Engineer: How does a nanobody grip a mostly helical surface where oily side chains sit among charged and polar ones? The target is tubulin-specific chaperone A from Agaricomycetes incertae sedis.

Target sequence: MSDVTKEKRQLKIKTGAVTRLWKEVGLYSKEQEEHEAKVEKMLAEGGAEEWNIKNGRKMADESKRMVADTQTRLTSAVAELRDLVVYARSHPDDFQDSEELHAAEAALNESNI

Starting nanobody: QVKLQQSGGGLVQPGGSLRLSCAASESISNINLMGWYRQAPGNQRELVATIIGKRSTYYADSVKGRFTISRDNAKNTVYLQMNNLEPGDTAVYYCNLIRGRGEDHITLYWGQGTQVTVSS

Analyst: Every structure and effect on binding here comes from computation rather than experiment. Numbering is sequential along each chain, not an antibody scheme. Edited residues are the binder's, and the residues they touch are the target's.

Engineer: Y58 in CDR2 rests against K64, R65 and A68. How does Y to D at position 58 affect recognition?

Analyst: Predicted recognition suffers greatly, and no reliable pose emerges. Aspartate probably cannot replace the ring's broad packing, even near positive charges. The starting design remains our reference, the best so far.

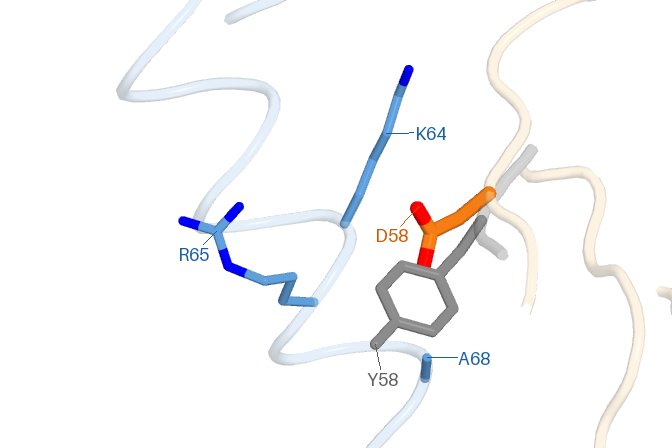
Y to D at position 58 beside K64, R65 and A68, with the old side chain gray, the new orange and target residues blue. These views use one predicted model apiece and draw its polar contacts as dashes; some don't hold up in repeat predictions, and the text doesn't count them.

Engineer: In CDR3, H105 grazes A106 and A107, while I106 touches V18 and W22 and pairs backbones with A107. Estimate the effect of H to G at position 105 with I to G at position 106.

Analyst: It likely impairs binding. The pose shifts, both glycines merely brush W22, and binder L108 leaves T75 and V78. Lost packing and a floppier loop may both contribute.

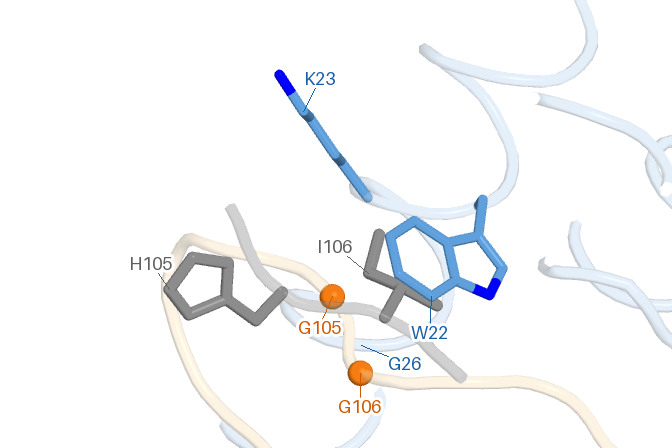
H to G at position 105 and I to G at position 106 near target W22, K23 and G26, with the old binder overlaid on the new pose.

Engineer: S56 in CDR2 hydrogen-bonds to Q32, and I98 in CDR3 contacts W22 and L74. Does S to K at position 56 with I to M at position 98 bind more tightly?

Analyst: No, predicted binding is far weaker. There is no dependable pose to show which edit is responsible.

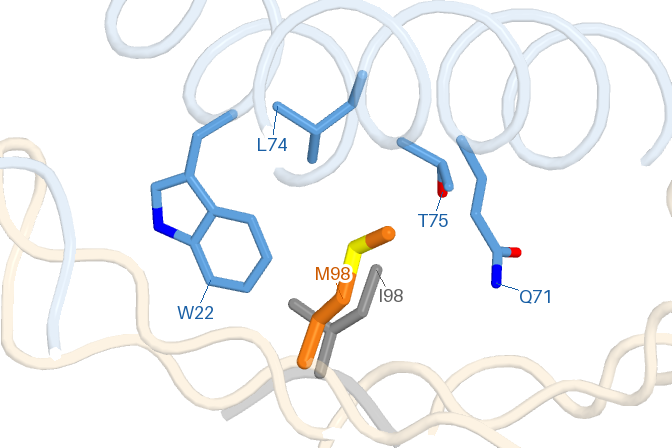
I to M at position 98, with target W22, Q71, L74 and T75.

Engineer: What does S to F at position 56 alone do to recognition, given serine's bond to Q32?

Analyst: Modelled recognition suffers badly. The ring lies against Q32 and E36, plausibly covering polar groups without offering a hydrogen bond.

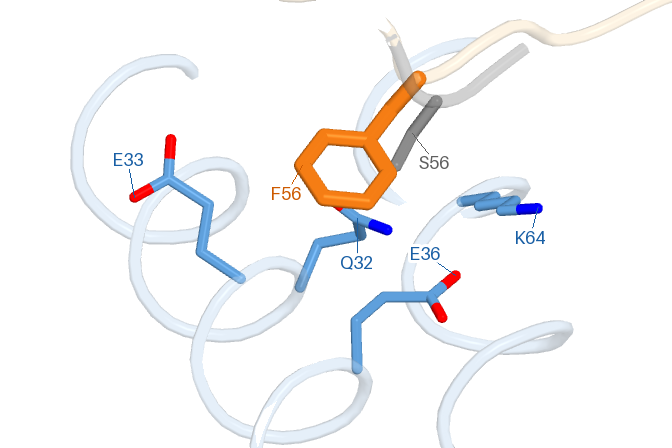
S to F at position 56, with target Q32, E33, E36 and K64.

Engineer: E103 in CDR3 leans on K23. Estimate E to Q at position 103 together with S to L at position 56, Q32's partner.

Analyst: The pair likely impairs binding severely. L56 touches Q32 and K64, Q103 only skims K23, and binder I52 loses K64. Removing either the hydroxyl or the charge could matter.

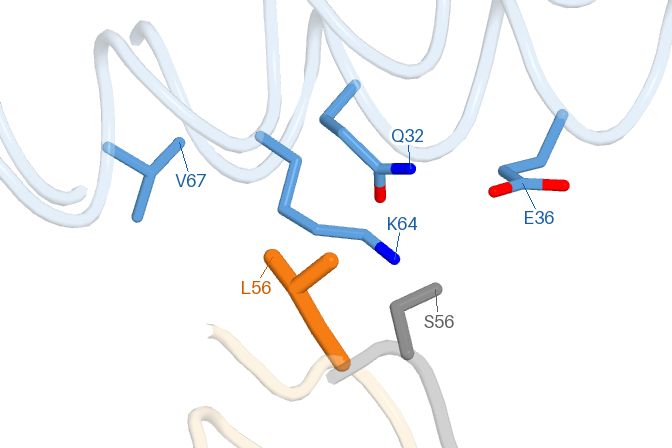
S to L at position 56, with target Q32, E36, K64 and V67.

Engineer: Does I to V at position 106, where isoleucine meets V18 and W22, tighten binding?

Analyst: Yes, predicted binding is tighter. Valine keeps W22 and the backbone bond to A107 while trading V18 for L74, and binder I98 gains Q71. The shorter branched side chain may seat the loop better. This becomes the reference.

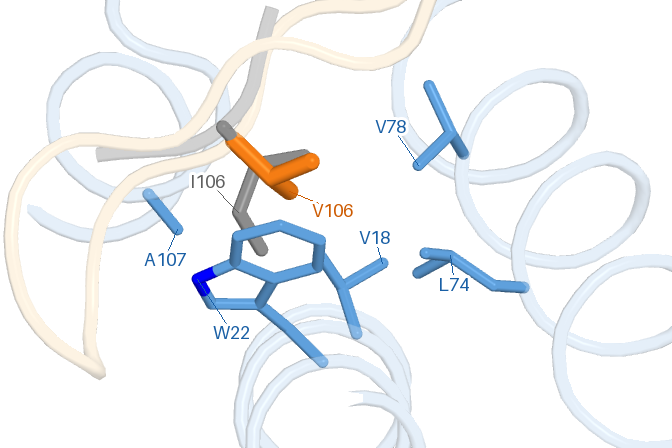
I to V at position 106, with target V18, W22, L74 and A107.

Engineer: H105 now contacts A106 and bonds to its backbone, and S56 still bonds to Q32. How does recognition respond to S to Y at position 56 with H to V at position 105?

Analyst: Predicted recognition looks essentially the same, so the reference stays. Y56 lies along Q32, E33 and E36 and hydrogen-bonds to E40, while V105 meets N109. Tyrosine's hydroxyl may supply what phenylalanine lacks, or valine may compensate.

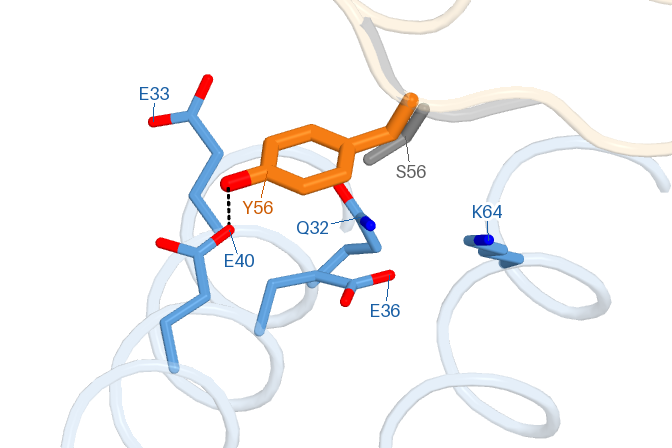
S to Y at position 56, with target Q32, E33, E36 and E40.

Engineer: I52 in CDR2 touches K64 and V67, and V106 touches W22 and L74. Estimate I to P at position 52 with V to Y at position 106.

Analyst: They likely impair binding greatly, leaving no credible pose. Proline could distort CDR2, and tyrosine could crowd CDR3.

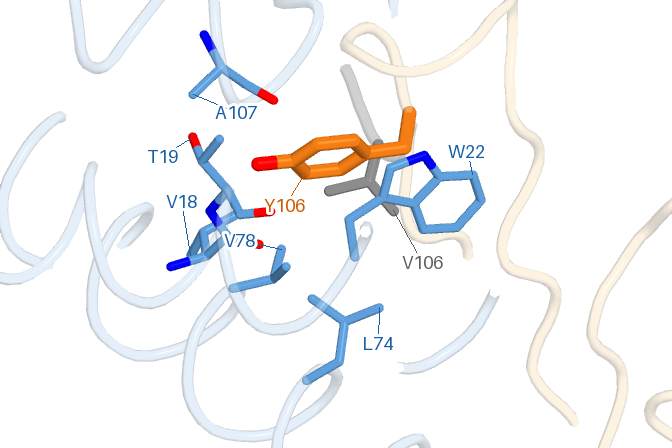
V to Y at position 106, with target V18, W22, L74 and V78.

Engineer: Y58 covers K64, R65 and A68, and T107 in CDR3 bonds to target L108's backbone. Is binding tighter after Y to L at position 58 with T to E at position 107?

Analyst: No, it is predicted to be much weaker. Leucine keeps the same neighbours, but E107 only grazes N109, and binder G102 loses its backbone bond to W22. A disturbed CDR3 or the missing ring might explain it.

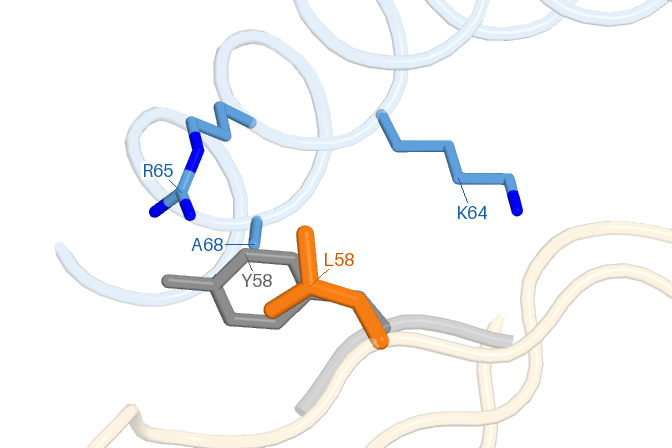
Y to L at position 58, with target K64, R65 and A68.

Engineer: How does S to R at position 56, replacing Q32's bonding partner, affect recognition?

Analyst: Computed recognition suffers greatly, with no trustworthy pose. Nearby glutamates might seem to invite arginine, and there are no contacts to explain the result.

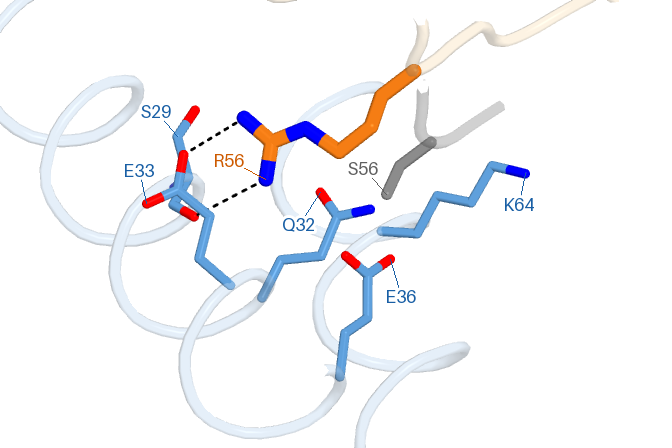
S to R at position 56, with target Q32, E33, E36 and K64.

Engineer: In CDR3, D104 skims T19, W22, A106 and A107, while L108 rests on T75 and V78. Estimate D to T at position 104 with L to F at position 108.

Analyst: This likely improves binding, and both edits enter the reference. T104 settles against T19, F108 adds L74, and binder Y37 bonds to T75, although binder I98 and V106 lose L74. The new packing may help, but this round cannot credit either edit alone.

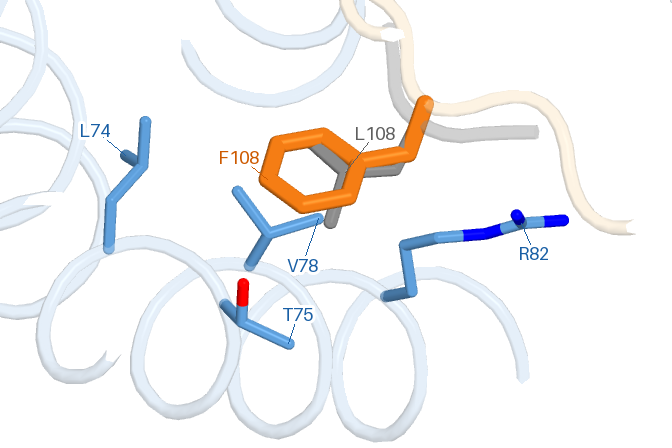
L to F at position 108, with target L74, T75, V78 and R82.

Engineer: G100 in CDR3 hardly reaches W22. Does G to R at position 100 bind more tightly?

Analyst: No, modelled binding is far weaker. Arginine bonds to G26's backbone, the pose shifts, and binder N32 and G102 lose their holds on W22. The new bond apparently cannot repay that displacement.

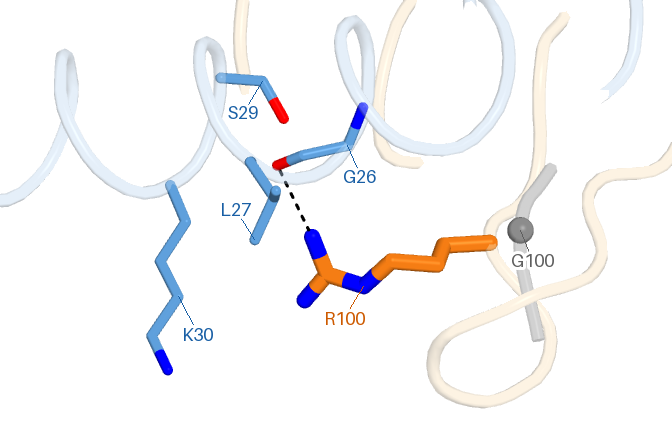
G to R at position 100 near target G26, L27, S29 and K30, with the old binder overlaid on the new pose.

Engineer: T104 sits against T19. What does T to R at position 104 do to recognition?

Analyst: Predicted recognition is about the same, and the reference keeps threonine. Arginine only brushes T19, W22 and A107, suggesting that close packing here matters little.

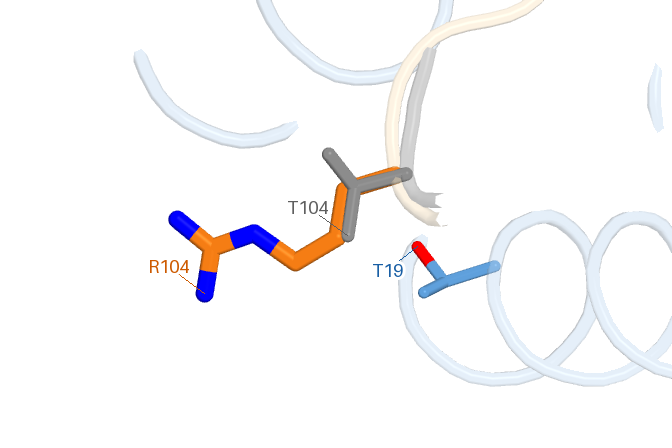
T to R at position 104, with target T19.

Engineer: F108 covers L74, T75 and V78. Estimate F to D at position 108.

Analyst: It likely improves binding, giving a new reference. D108 forms a salt bridge and a backbone hydrogen bond with R82. Binder I98 and V106 regain L74, while binder Y37 trades bonds to Q71 and T75 for contact with T72. Charge pairing, with neighbours covering the oily patch, seems to outweigh the ring.

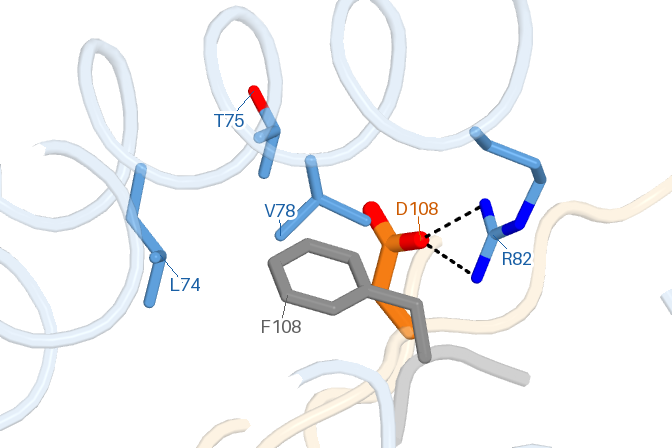
F to D at position 108, with target L74, T75, V78 and R82.

Engineer: G102 in CDR3 has a backbone bond to W22. Does G to W at position 102 tighten binding?

Analyst: No, expected binding is much weaker. Tryptophan lies against W22, V25 and G26, and the backbone bonding to W22 passes to binder R101 and H105. Glycine may permit a loop shape that tryptophan disrupts.

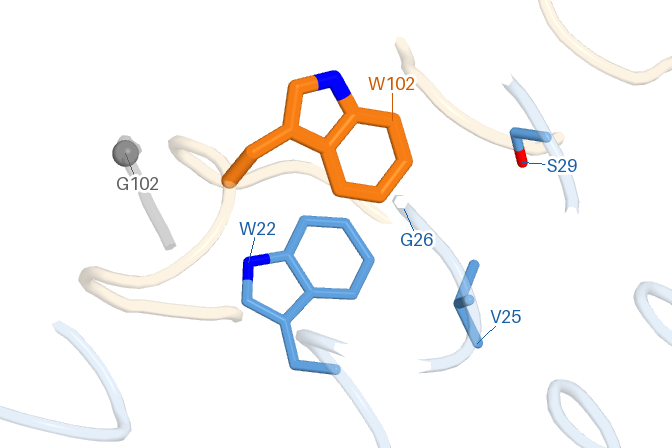
G to W at position 102, with target W22, V25, G26 and S29.

Engineer: L33 in CDR1 touches Q71. How does L to F at position 33 affect recognition?

Analyst: Modelled recognition is essentially unchanged, so leucine stays. The ring keeps Q71 and adds W22 and V25, and the contacts do not explain why that brings no gain.

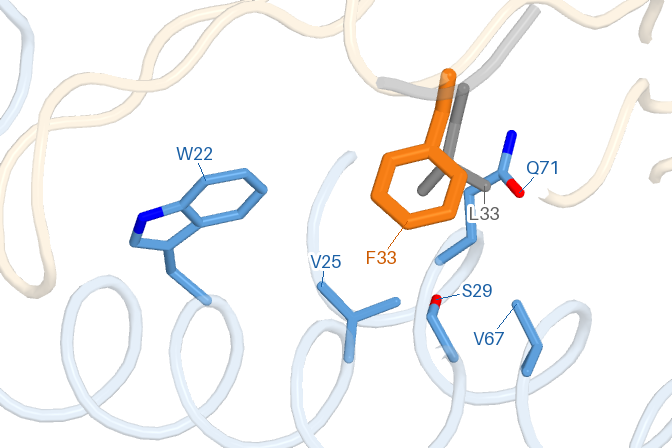
L to F at position 33, with target W22, V25 and Q71.

Engineer: G35 in CDR1 grazes Q71, and S56 now bonds to Q32 and E36. Estimate G to Y at position 35 with S to T at position 56.

Analyst: They likely impair binding severely. The binder adopts a different pose, with Y35 against R89 and bonded to E105, and T56 against R82. Tyrosine may not fit the original interface, though its effect is not isolated.

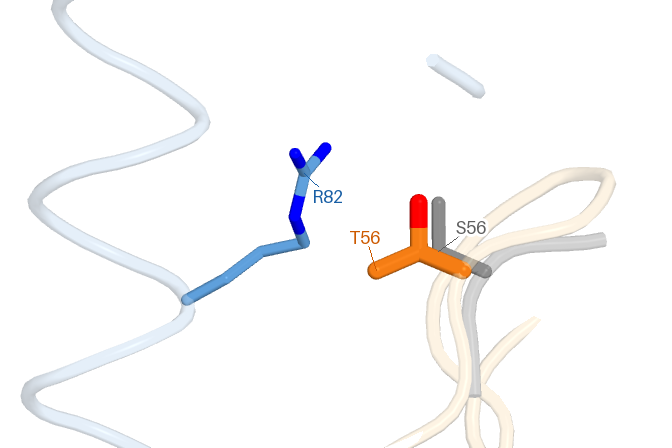
S to T at position 56 near target R82, with the old binder overlaid on the new pose.

Engineer: Y58 still lies on K64, R65 and A68, while T104 now only skims T19, W22 and A107. Does Y to S at position 58 with T to S at position 104 bind more tightly?

Analyst: No, predicted binding is far weaker. S58 scarcely reaches K64 and A68, S104 makes only glancing contacts, and binder D108 loses its backbone bond to R82. Since position 104 tolerates arginine, the lost ring is the likelier cause.

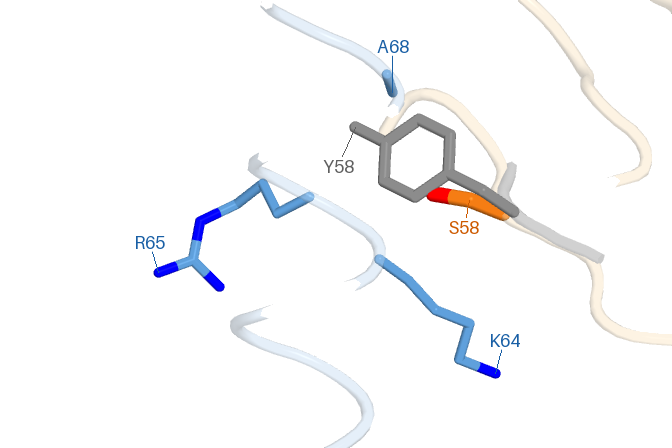
Y to S at position 58, with target K64, R65 and A68.

Engineer: Which design is best overall?

Analyst: The current reference, carrying D to T at position 104, I to V at position 106 and, by way of phenylalanine, L to D at position 108. It is predicted to bind far better than the start, with a confidently modelled interface.

Final sequence: QVKLQQSGGGLVQPGGSLRLSCAASESISNINLMGWYRQAPGNQRELVATIIGKRSTYYADSVKGRFTISRDNAKNTVYLQMNNLEPGDTAVYYCNLIRGRGETHVTDYWGQGTQVTVSS

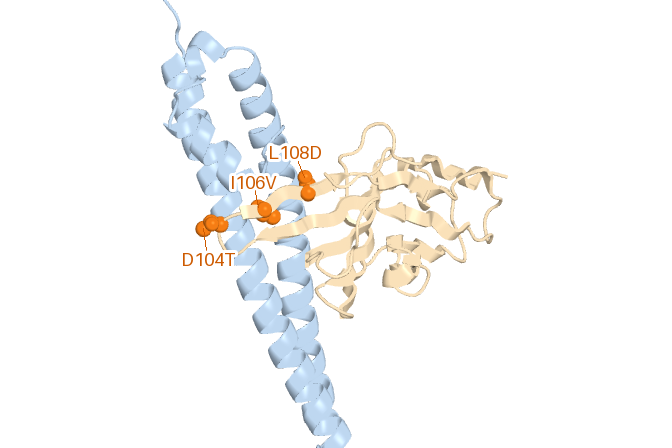
The final complex, target pale blue and binder pale orange, with side chains that differ from the start as orange spheres.

Engineer: What does this target want from a binder?

Analyst: In CDR3, the predictions favor branched hydrophobic residues, I98 and V106, against target W22 and L74, backbone bonds from G102 to target W22 and from V106 to target A107, and aspartate at 108 facing target R82. In CDR2, they favor Y58's ring across target K64, R65 and A68, with I52 packing nearby, and serine's hydroxyl at 56 toward target Q32 and E36. Binder positions 33 and 104 look more tolerant. The predictions argue against removing the ring at 58, placing purely oily or positive side chains at 56, or swapping the glycines at 100 and 102 for bulky residues.